Fitting a nanobody to an archaeal nucleoside-triphosphatase

A surface that mixes charged and nonpolar groups poses a chemical problem: a binder must cover the nonpolar parts while compensating any charges it removes from water. One such site lies on the nucleoside-triphosphatase ENM38_05625 from a Nitrososphaeria archaeon, where helix, strands and loops bring glutamates and arginines close to small hydrophobic side chains. All structures and binding outcomes described here were computed, and none was measured in an assay.

The target sequence was: MRLAVITGPPGSGKTTALVRVAEILGSRGVAVGGFYTREGREGGVRRGFEVVAIPSGETAWLALRGGSSRFRVGAYAVFPENLERVGIPQLERSLEEGRVLLVDEVGPMELLSERFVRSVERVLEAARASAFTVHFRARHPLIERLRSSATLLEVVRFGTSHLVAERVAAHLLG

The starting nanobody was: QVQLVESGGGLVQPGRSLRLSCAASGYTYSINYMAWYRQAPGKQRELVASIDRDGSTNYADSVKGRFTISRDNGKNTVYLQMNSLKPEDTAVYYCNVNFSIYWGQGTQVTVSS

Predicted starting complex, target first:
């Protein structure tokens, strides 16, 4: 298995690096699948974070500022059921199809879903090539397993996303 | 049925401009990511430019400052304005959406004296 783990401080460019990996793999005709997260805005104001499925393009709010949910991380109400409806099915289908798997992010919001944890464990057991971004500071058994199982571990710093992405893509291609 | 239709290519002299467009249809969900790639003879396909739904863009170093990607979300259409064309820009240009394995037929751009 080729497993890349990408970490780095908030705002360092982890999502940018993972998207760039998808672009490089696409230029080589390599099929990818999974999901990434993006900042969602309304009227120029950050409202939260969306999960975006790869390649279907389906989206849902993972987290909303000021929303109502029994789950919270910081200022955000978190909706694990939306990750389970949008992101996880795309990841699981992509695993079944033998795609290179790309997941942004394994962090406190996503880890509220037990189904997500189990799906990532299946990826670690069965996938030939995958890349994950992981939260820089969070502690969780799954994050520890990802870091210890990684065949490539990268830290993104400000301005280094493109170099990290090139090394990760080369590693996944073999 | 998903369809990608590229247009706007042609034969032009160095220093001239072309505008490519790609219309995407048949998608069930929003198109969050749109990109232009190119492939010159004997070369690997390479990313030229990309744009996400909020308008954030990325460009290959070889085209920065000369090419501009834009999109019309209401029409699911991506554009590539190519200025100051050089012979090394000669390639078949393809669009891609949502990191899909589906490619259009492409549009030929030839920059020659």
């Amino acid at each position: 298995m080729r497993l890349a783990v990408i970490t780095g401080p908030p705002g360092s460019g982890k999502t940018t690096a993972l998207v760039r990996v998808a672009e490089i793999l696409g230029s080589r005709g390599v099929a990818v699948g999974g999901f990434y997260t993006r900042e969602g805005r309304e009227g120029g104001v950050r409202r939260g974070f969306e999960v975006v499925a790869i390649p279907s393009g389906e989206t849902a709010w993972l987290a909303l500022r000021g929303g109502s949910s029994r789950f919270r991380v910081g200022a955000y109400a978190v909706f694990p059921e939306n990750l389970e409806r949008v992101g996880i099915p795309q990841l699981e289908r992509s695993l079944e199809e033998g795609r290179v798997l790309l997941v942004d992010e394994v962090g406190p919001m996503e880890l509220l879903s037990e189904r997500f944890v189990r799906s990532v464990e299946r990826v670690l057991e069965a996938a030939r090539a995958s890349a994950f971004t992981v939260h820089f500071r969070a502690r969780h058994p799954l994050i520890e397993r990802l870091r210890s199982s990684a065949t490539l571990l990268e830290v993104v710093r400000f301005g280094t996303s493109h170099l990290v992405a090139e090394r990760v893509a080369a590693h996944l291609l073999g | 049925q998903v369809q990608l239709v590229e247009s706007g290519g042609g034969l032009v002299q160095p220093g001239r401009s072309l505008r490519l467009s790609c219309a995407a249809s048949g998608y069930t969900y929003s198109i969050n990511y749109m990109a232009w790639y190119r492939q010159a003879p004997g070369k690997q396909r390479e990313l030229v430019a990309s744009i996400d739904r909020d308008g954030s863009t990325n460009y290959a170093d070889s085209v920065k400052g000369r090419f501009t990607i834009s999109r019309d979300n209401g029409k699911n259409t991506v554009y590539l304005q190519m200025n100051s064309l050089k012979p090394e820009d000669t390639a078949v240009y393809y669009c891609n959406v949502n990191f899909s394995i589906y490619w259009g037929q492409g549009t030929q751009v030839t920059v020659s004296s």

Numbering ran sequentially along each chain rather than by an antibody scheme. Each step was compared with the baseline, the best design up to that point.

The first step changed tyrosine 33 to phenylalanine in CDR1, the binder's first complementarity-determining region, and was inferior by the score. Tyr33 had lain against the target's helical Glu23 and hydrogen-bonded to it. Phenylalanine kept that packing and also reached target Val19, but this apparently did not repay the loss of the hydroxyl.

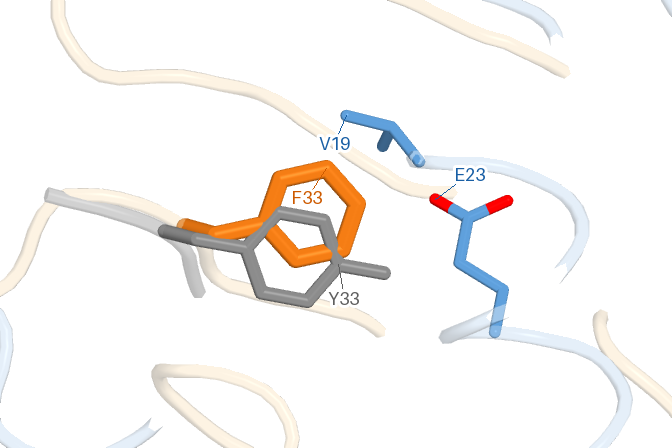
Tyrosine 33 to phenylalanine near target Val19 and Glu23, with the old side chain gray, the new one orange and target residues blue. Only one of the repeated predictions is pictured each time, with dashes for its possible hydrogen bonds; some don't hold up in repeat predictions, and the text doesn't count them.

In CDR3, phenylalanine 99 to valine was far inferior by the score. The ring had rested on a hydrophobic patch formed by target Val19, Ala22 and Ile54. Valine was probably too short to span it, although the variant could not be placed reliably.

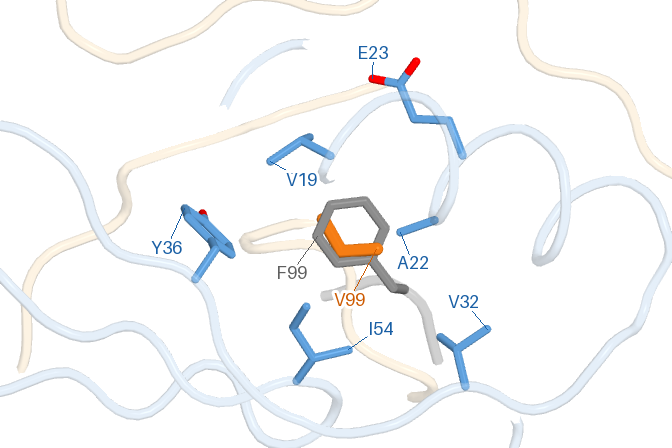
Phenylalanine 99 to valine, with target Val19, Ala22 and Ile54.

Changing phenylalanine 99 to tyrosine also gave a far inferior design. No dependable binding geometry emerged, but a hydroxyl could plausibly have crowded the same nonpolar patch or been buried there without a partner. Phe99 stayed.

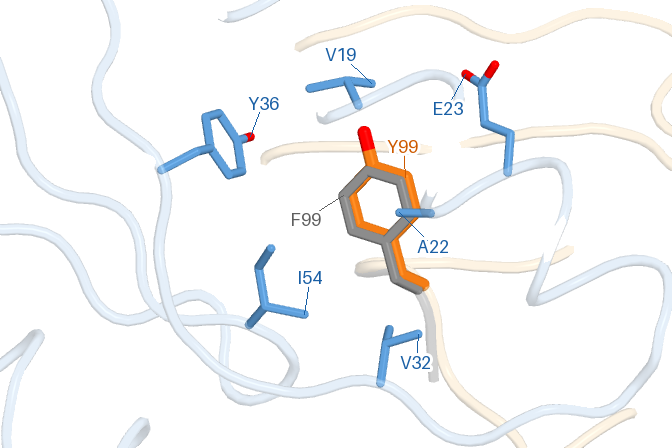
Phenylalanine 99 to tyrosine, laid onto the earlier pose beside target Val19, Ala22 and Ile54.

Back in CDR1, tyrosine 33 to leucine proved far inferior by the score. Leucine offered target Glu23 neither a hydroxyl nor a flat ring. Its pose was uncertain, but the larger penalty relative to phenylalanine suggested that the ring itself mattered.

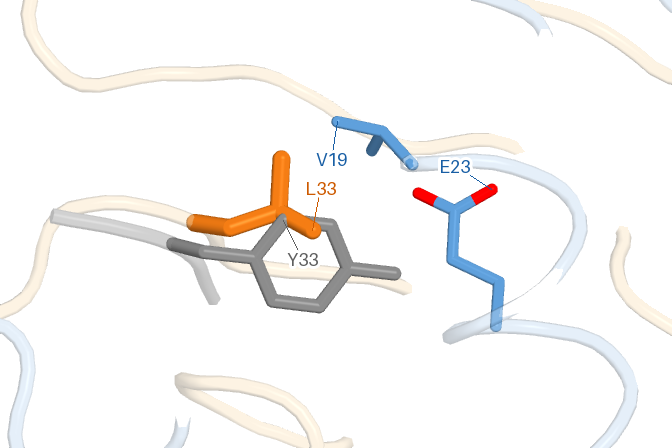
Tyrosine 33 to leucine, with target Val19 and Glu23.

The mutation of asparagine 58 to arginine, in CDR2, was superior by the score and entered the baseline. Asparagine had only grazed target Glu23, whereas the longer, positively charged arginine formed a salt bridge with it. That added partner for the carboxylate was the likely source of the gain.

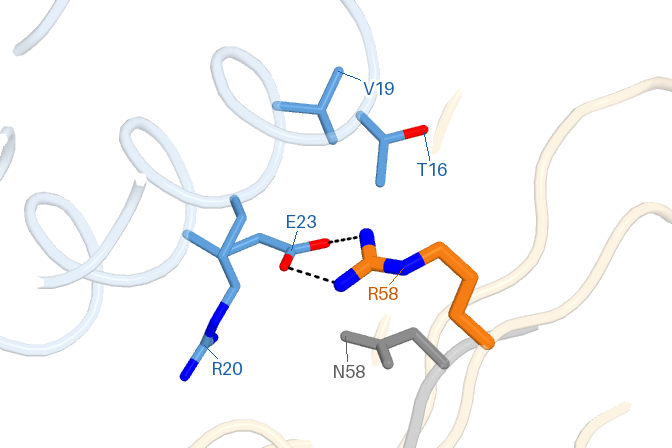
Asparagine 58 to arginine, with target Arg20 and Glu23.

Next, asparagine 32 to lysine in CDR1 was far inferior to this new baseline. Asn32 had touched target Val52 and hydrogen-bonded to the backbone of target Gly57. A long cationic chain may have suited that space poorly, though the prediction gave no trustworthy pose to confirm it.

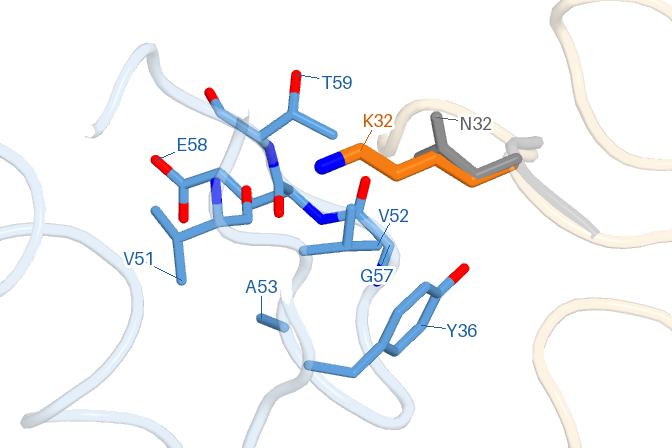
Asparagine 32 to lysine, laid onto the earlier pose near target Val52 and Gly57.

Tyrosine 29 to glutamine, also in CDR1, left the score essentially unchanged. Glutamine kept a contact with target Ser56 but gave up the tyrosine's packing and hydrogen bond with target Glu58, which therefore seemed to contribute little. The baseline retained Tyr29.

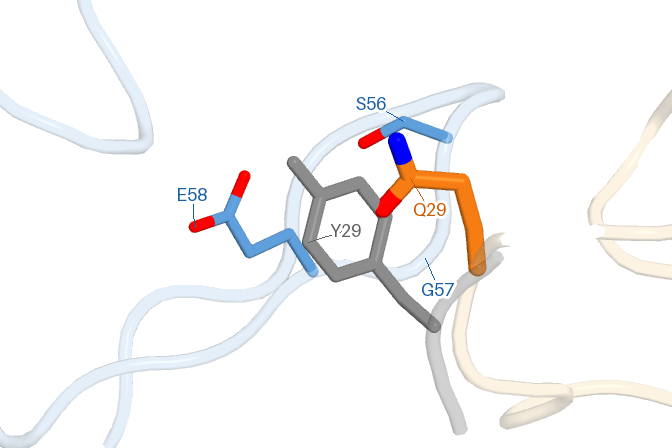
Tyrosine 29 to glutamine, with target Ser56, Gly57 and Glu58.

In CDR2, aspartate 52 to leucine was inferior by the score. The aspartate had only brushed target Arg38, and leucine found no steady partner. Elsewhere, binder Asn32 traded its hydrogen bond to target Gly57 for one to Tyr36, binder Tyr29 left target Ser56, and binder Gln44 lost its hydrogen bond to target Arg28. The cost may have come from these rearrangements or from removing a negative charge near Arg38.

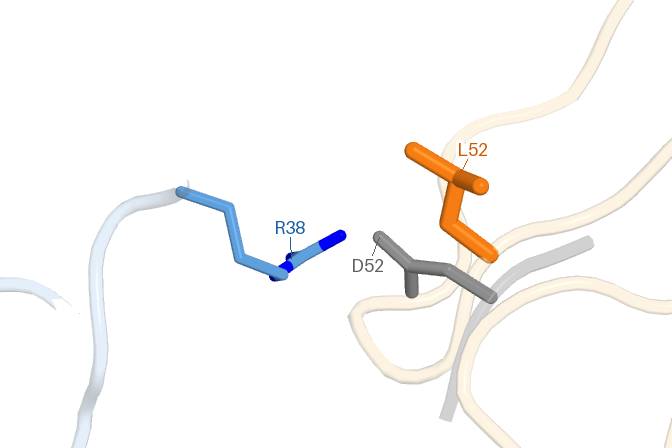
Aspartate 52 to leucine, with target Arg38.

Mutating serine 50 to tyrosine in CDR2 produced a far inferior variant. The serine, hydrogen-bonded to target Glu23 in the starting design, made only slight contact with it in this baseline. The variant had no convincing placement, perhaps because a large ring could not fit so near the helix.

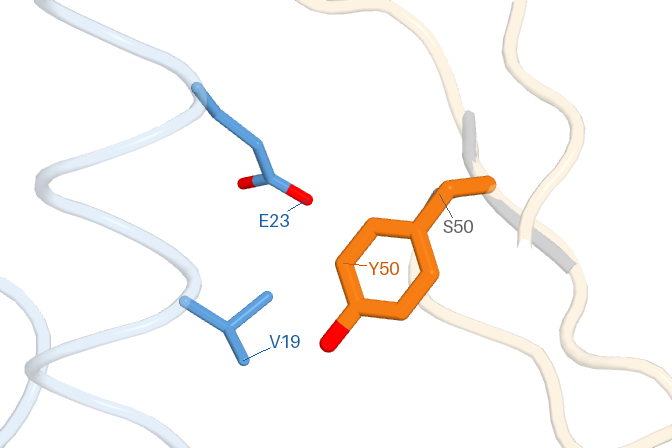
Serine 50 to tyrosine, laid onto the earlier pose beside target Val19 and Glu23.

Asparagine 32 to aspartate in CDR1 was superior by the score and was carried forward with Arg58. The residue exchanged its contacts with target Val52 and Gly57 for a hydrogen bond to target Tyr36, plus packing and a salt bridge with target Arg38. Adding a complementary charge at nearly constant size probably explained the gain, consistent with the earlier result for lysine. Other contacts moved too: binder Asn98 met target Pro55 and Gly57, binder Tyr29 shifted from target Ser56 to Gly57, and framework Tyr37 lost its hydrogen bond to the backbone of target Glu23.

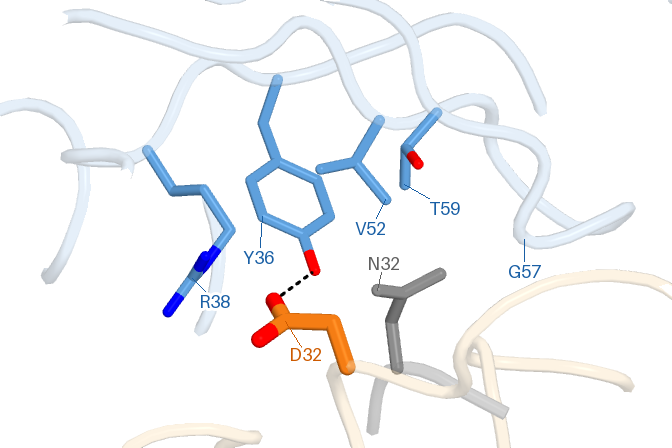
Asparagine 32 to aspartate, with target Tyr36, Arg38, Val52 and Gly57.

The following step, isoleucine 101 to proline in CDR3, gave a superior design that became the baseline. Proline preserved the contact with target Ala31 and added one with target Pro55, while framework Tyr37 regained its backbone hydrogen bond. The compact ring may have fitted these target loops better, or restrained CDR3 in a useful shape.

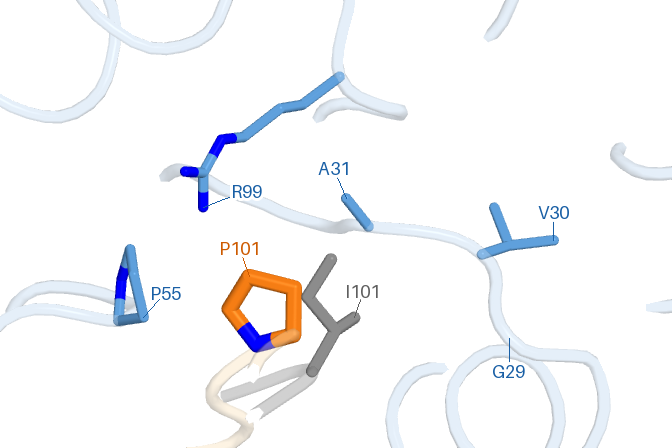
Isoleucine 101 to proline, with target Ala31 and Pro55.

Arginine 53 to glutamate, a charge reversal in CDR2, was far inferior by the score. Arg53 had formed a salt bridge with target Glu50 while lying against the like-charged target Arg38. Glutamate paired with Arg38 instead, but the Glu50 bridge disappeared, as did one between binder Asp54 and Arg38. With binder Asp32 already serving that arginine, another acid seemingly just competed for it.

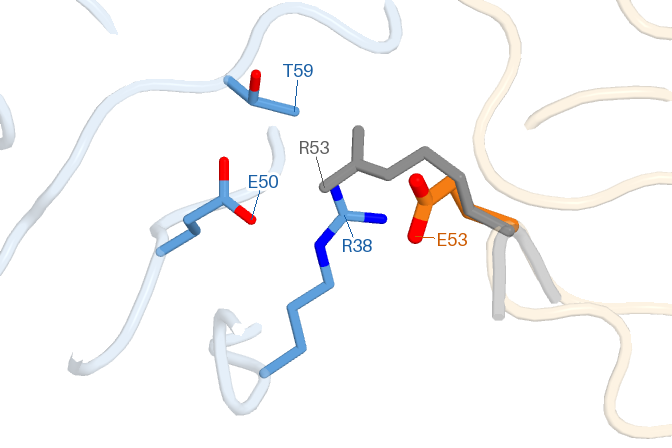
Arginine 53 to glutamate, with target Arg38 and Glu50.

In CDR1, aspartate 32 to tryptophan came out inferior. The indole spread across target Tyr36, Val52 and Ile54 through Gly57, and the residue hydrogen-bonded to the backbone of target Pro55. However, the binder shifted, and both the Asp32 bridge to target Arg38 and the Arg53 bridge to target Glu50 were lost. Broader packing apparently could not replace those charge pairs.

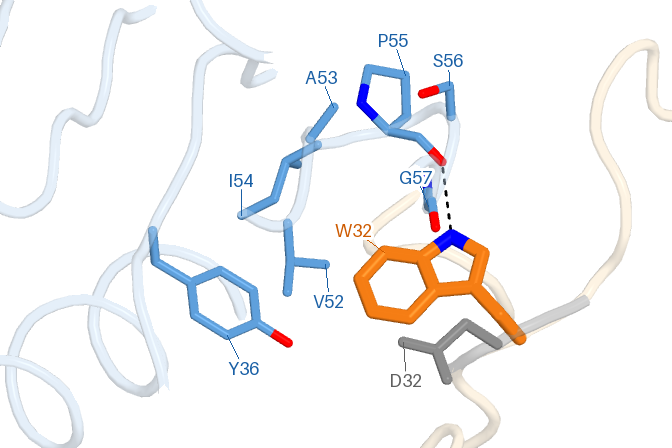
Aspartate 32 to tryptophan near target Tyr36, Val52 and Pro55, with the old binder laid onto the new pose.

Tyrosine 33 to isoleucine, next door in CDR1, was far inferior by the score. The branched side chain lost the hydrogen bond and scarcely reached target Glu23 or Tyr36. Binder Asn98 also parted from target Pro55, and binder Phe99 exchanged target Tyr36 for Glu23, suggesting that the tyrosine had helped to seat CDR3.

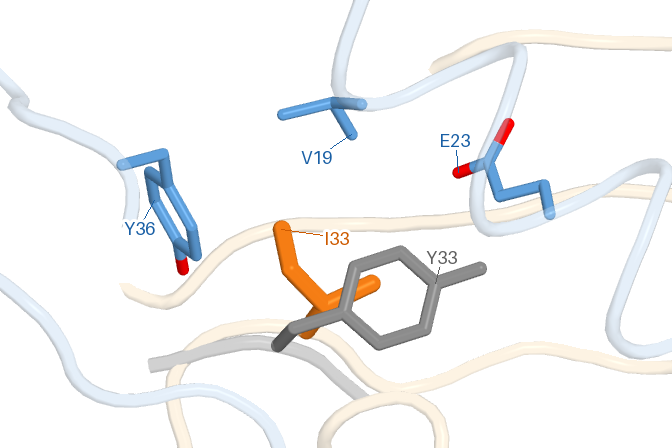
Tyrosine 33 to isoleucine, with target Val19, Glu23 and Tyr36.

Changing tyrosine 33 to arginine was likewise far inferior. Arginine lay against target Glu23 and formed a salt bridge, and nearby CDR1 residues gained contacts, although framework Tyr37 lost its backbone hydrogen bond. These contacts did not readily explain so large a penalty.

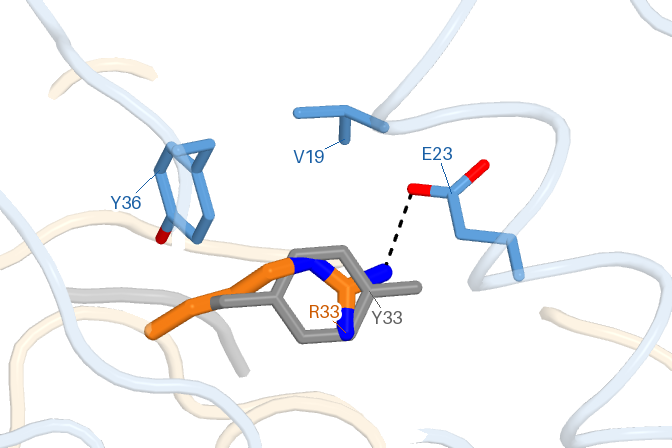
Tyrosine 33 to arginine, with target Val19, Glu23 and Tyr36.

In CDR3, proline 101 to tyrosine scored about level with the baseline. Tyrosine kept the contact with target Ala31 and covered target Gly29 and Val30 in place of Pro55, apparently an even exchange. Pro101 was retained.

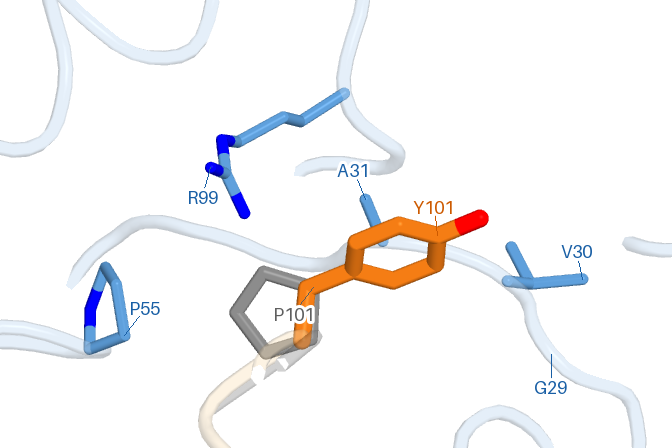
Proline 101 to tyrosine, with target Gly29, Val30, Ala31 and Pro55.

The best design thus combined asparagine 58 to arginine, asparagine 32 to aspartate and isoleucine 101 to proline. It was far superior to the starting nanobody by the score, and its interface was predicted with confidence.

Its sequence was: QVQLVESGGGLVQPGRSLRLSCAASGYTYSIDYMAWYRQAPGKQRELVASIDRDGSTRYADSVKGRFTISRDNGKNTVYLQMNSLKPEDTAVYYCNVNFSPYWGQGTQVTVSS

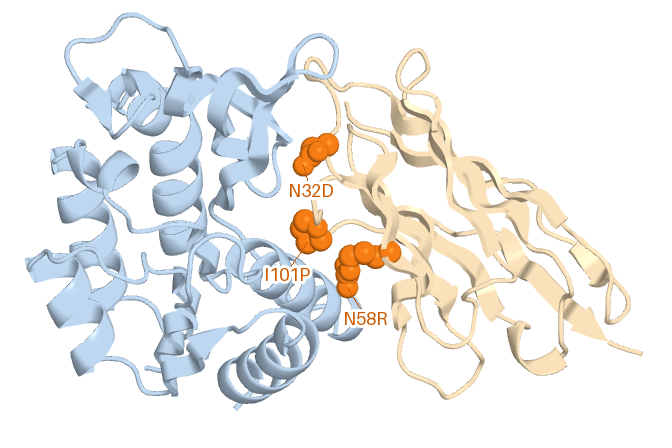
The whole final complex, with the target pale blue, the binder pale orange and the mutated side chains as orange spheres.

For this target, the predictions favored a binder built around two aromatic residues: Phe99 on the patch of target Val19, Ala22, Tyr36 and Ile54, and Tyr33 presenting both ring and hydroxyl to target Glu23. Around them they favored matched charges, with binder Arg58 facing target Glu23, binder Asp32 and Asp54 facing target Arg38, and binder Arg53 facing target Glu50. Binder position 101 accepted proline or tyrosine against the target loops, and position 29 tolerated glutamine. The predictions disfavored every tested replacement of Tyr33 or Phe99, a bulky ring at binder position 50, leucine at 52, lysine or tryptophan at 32, and charge reversal at 53.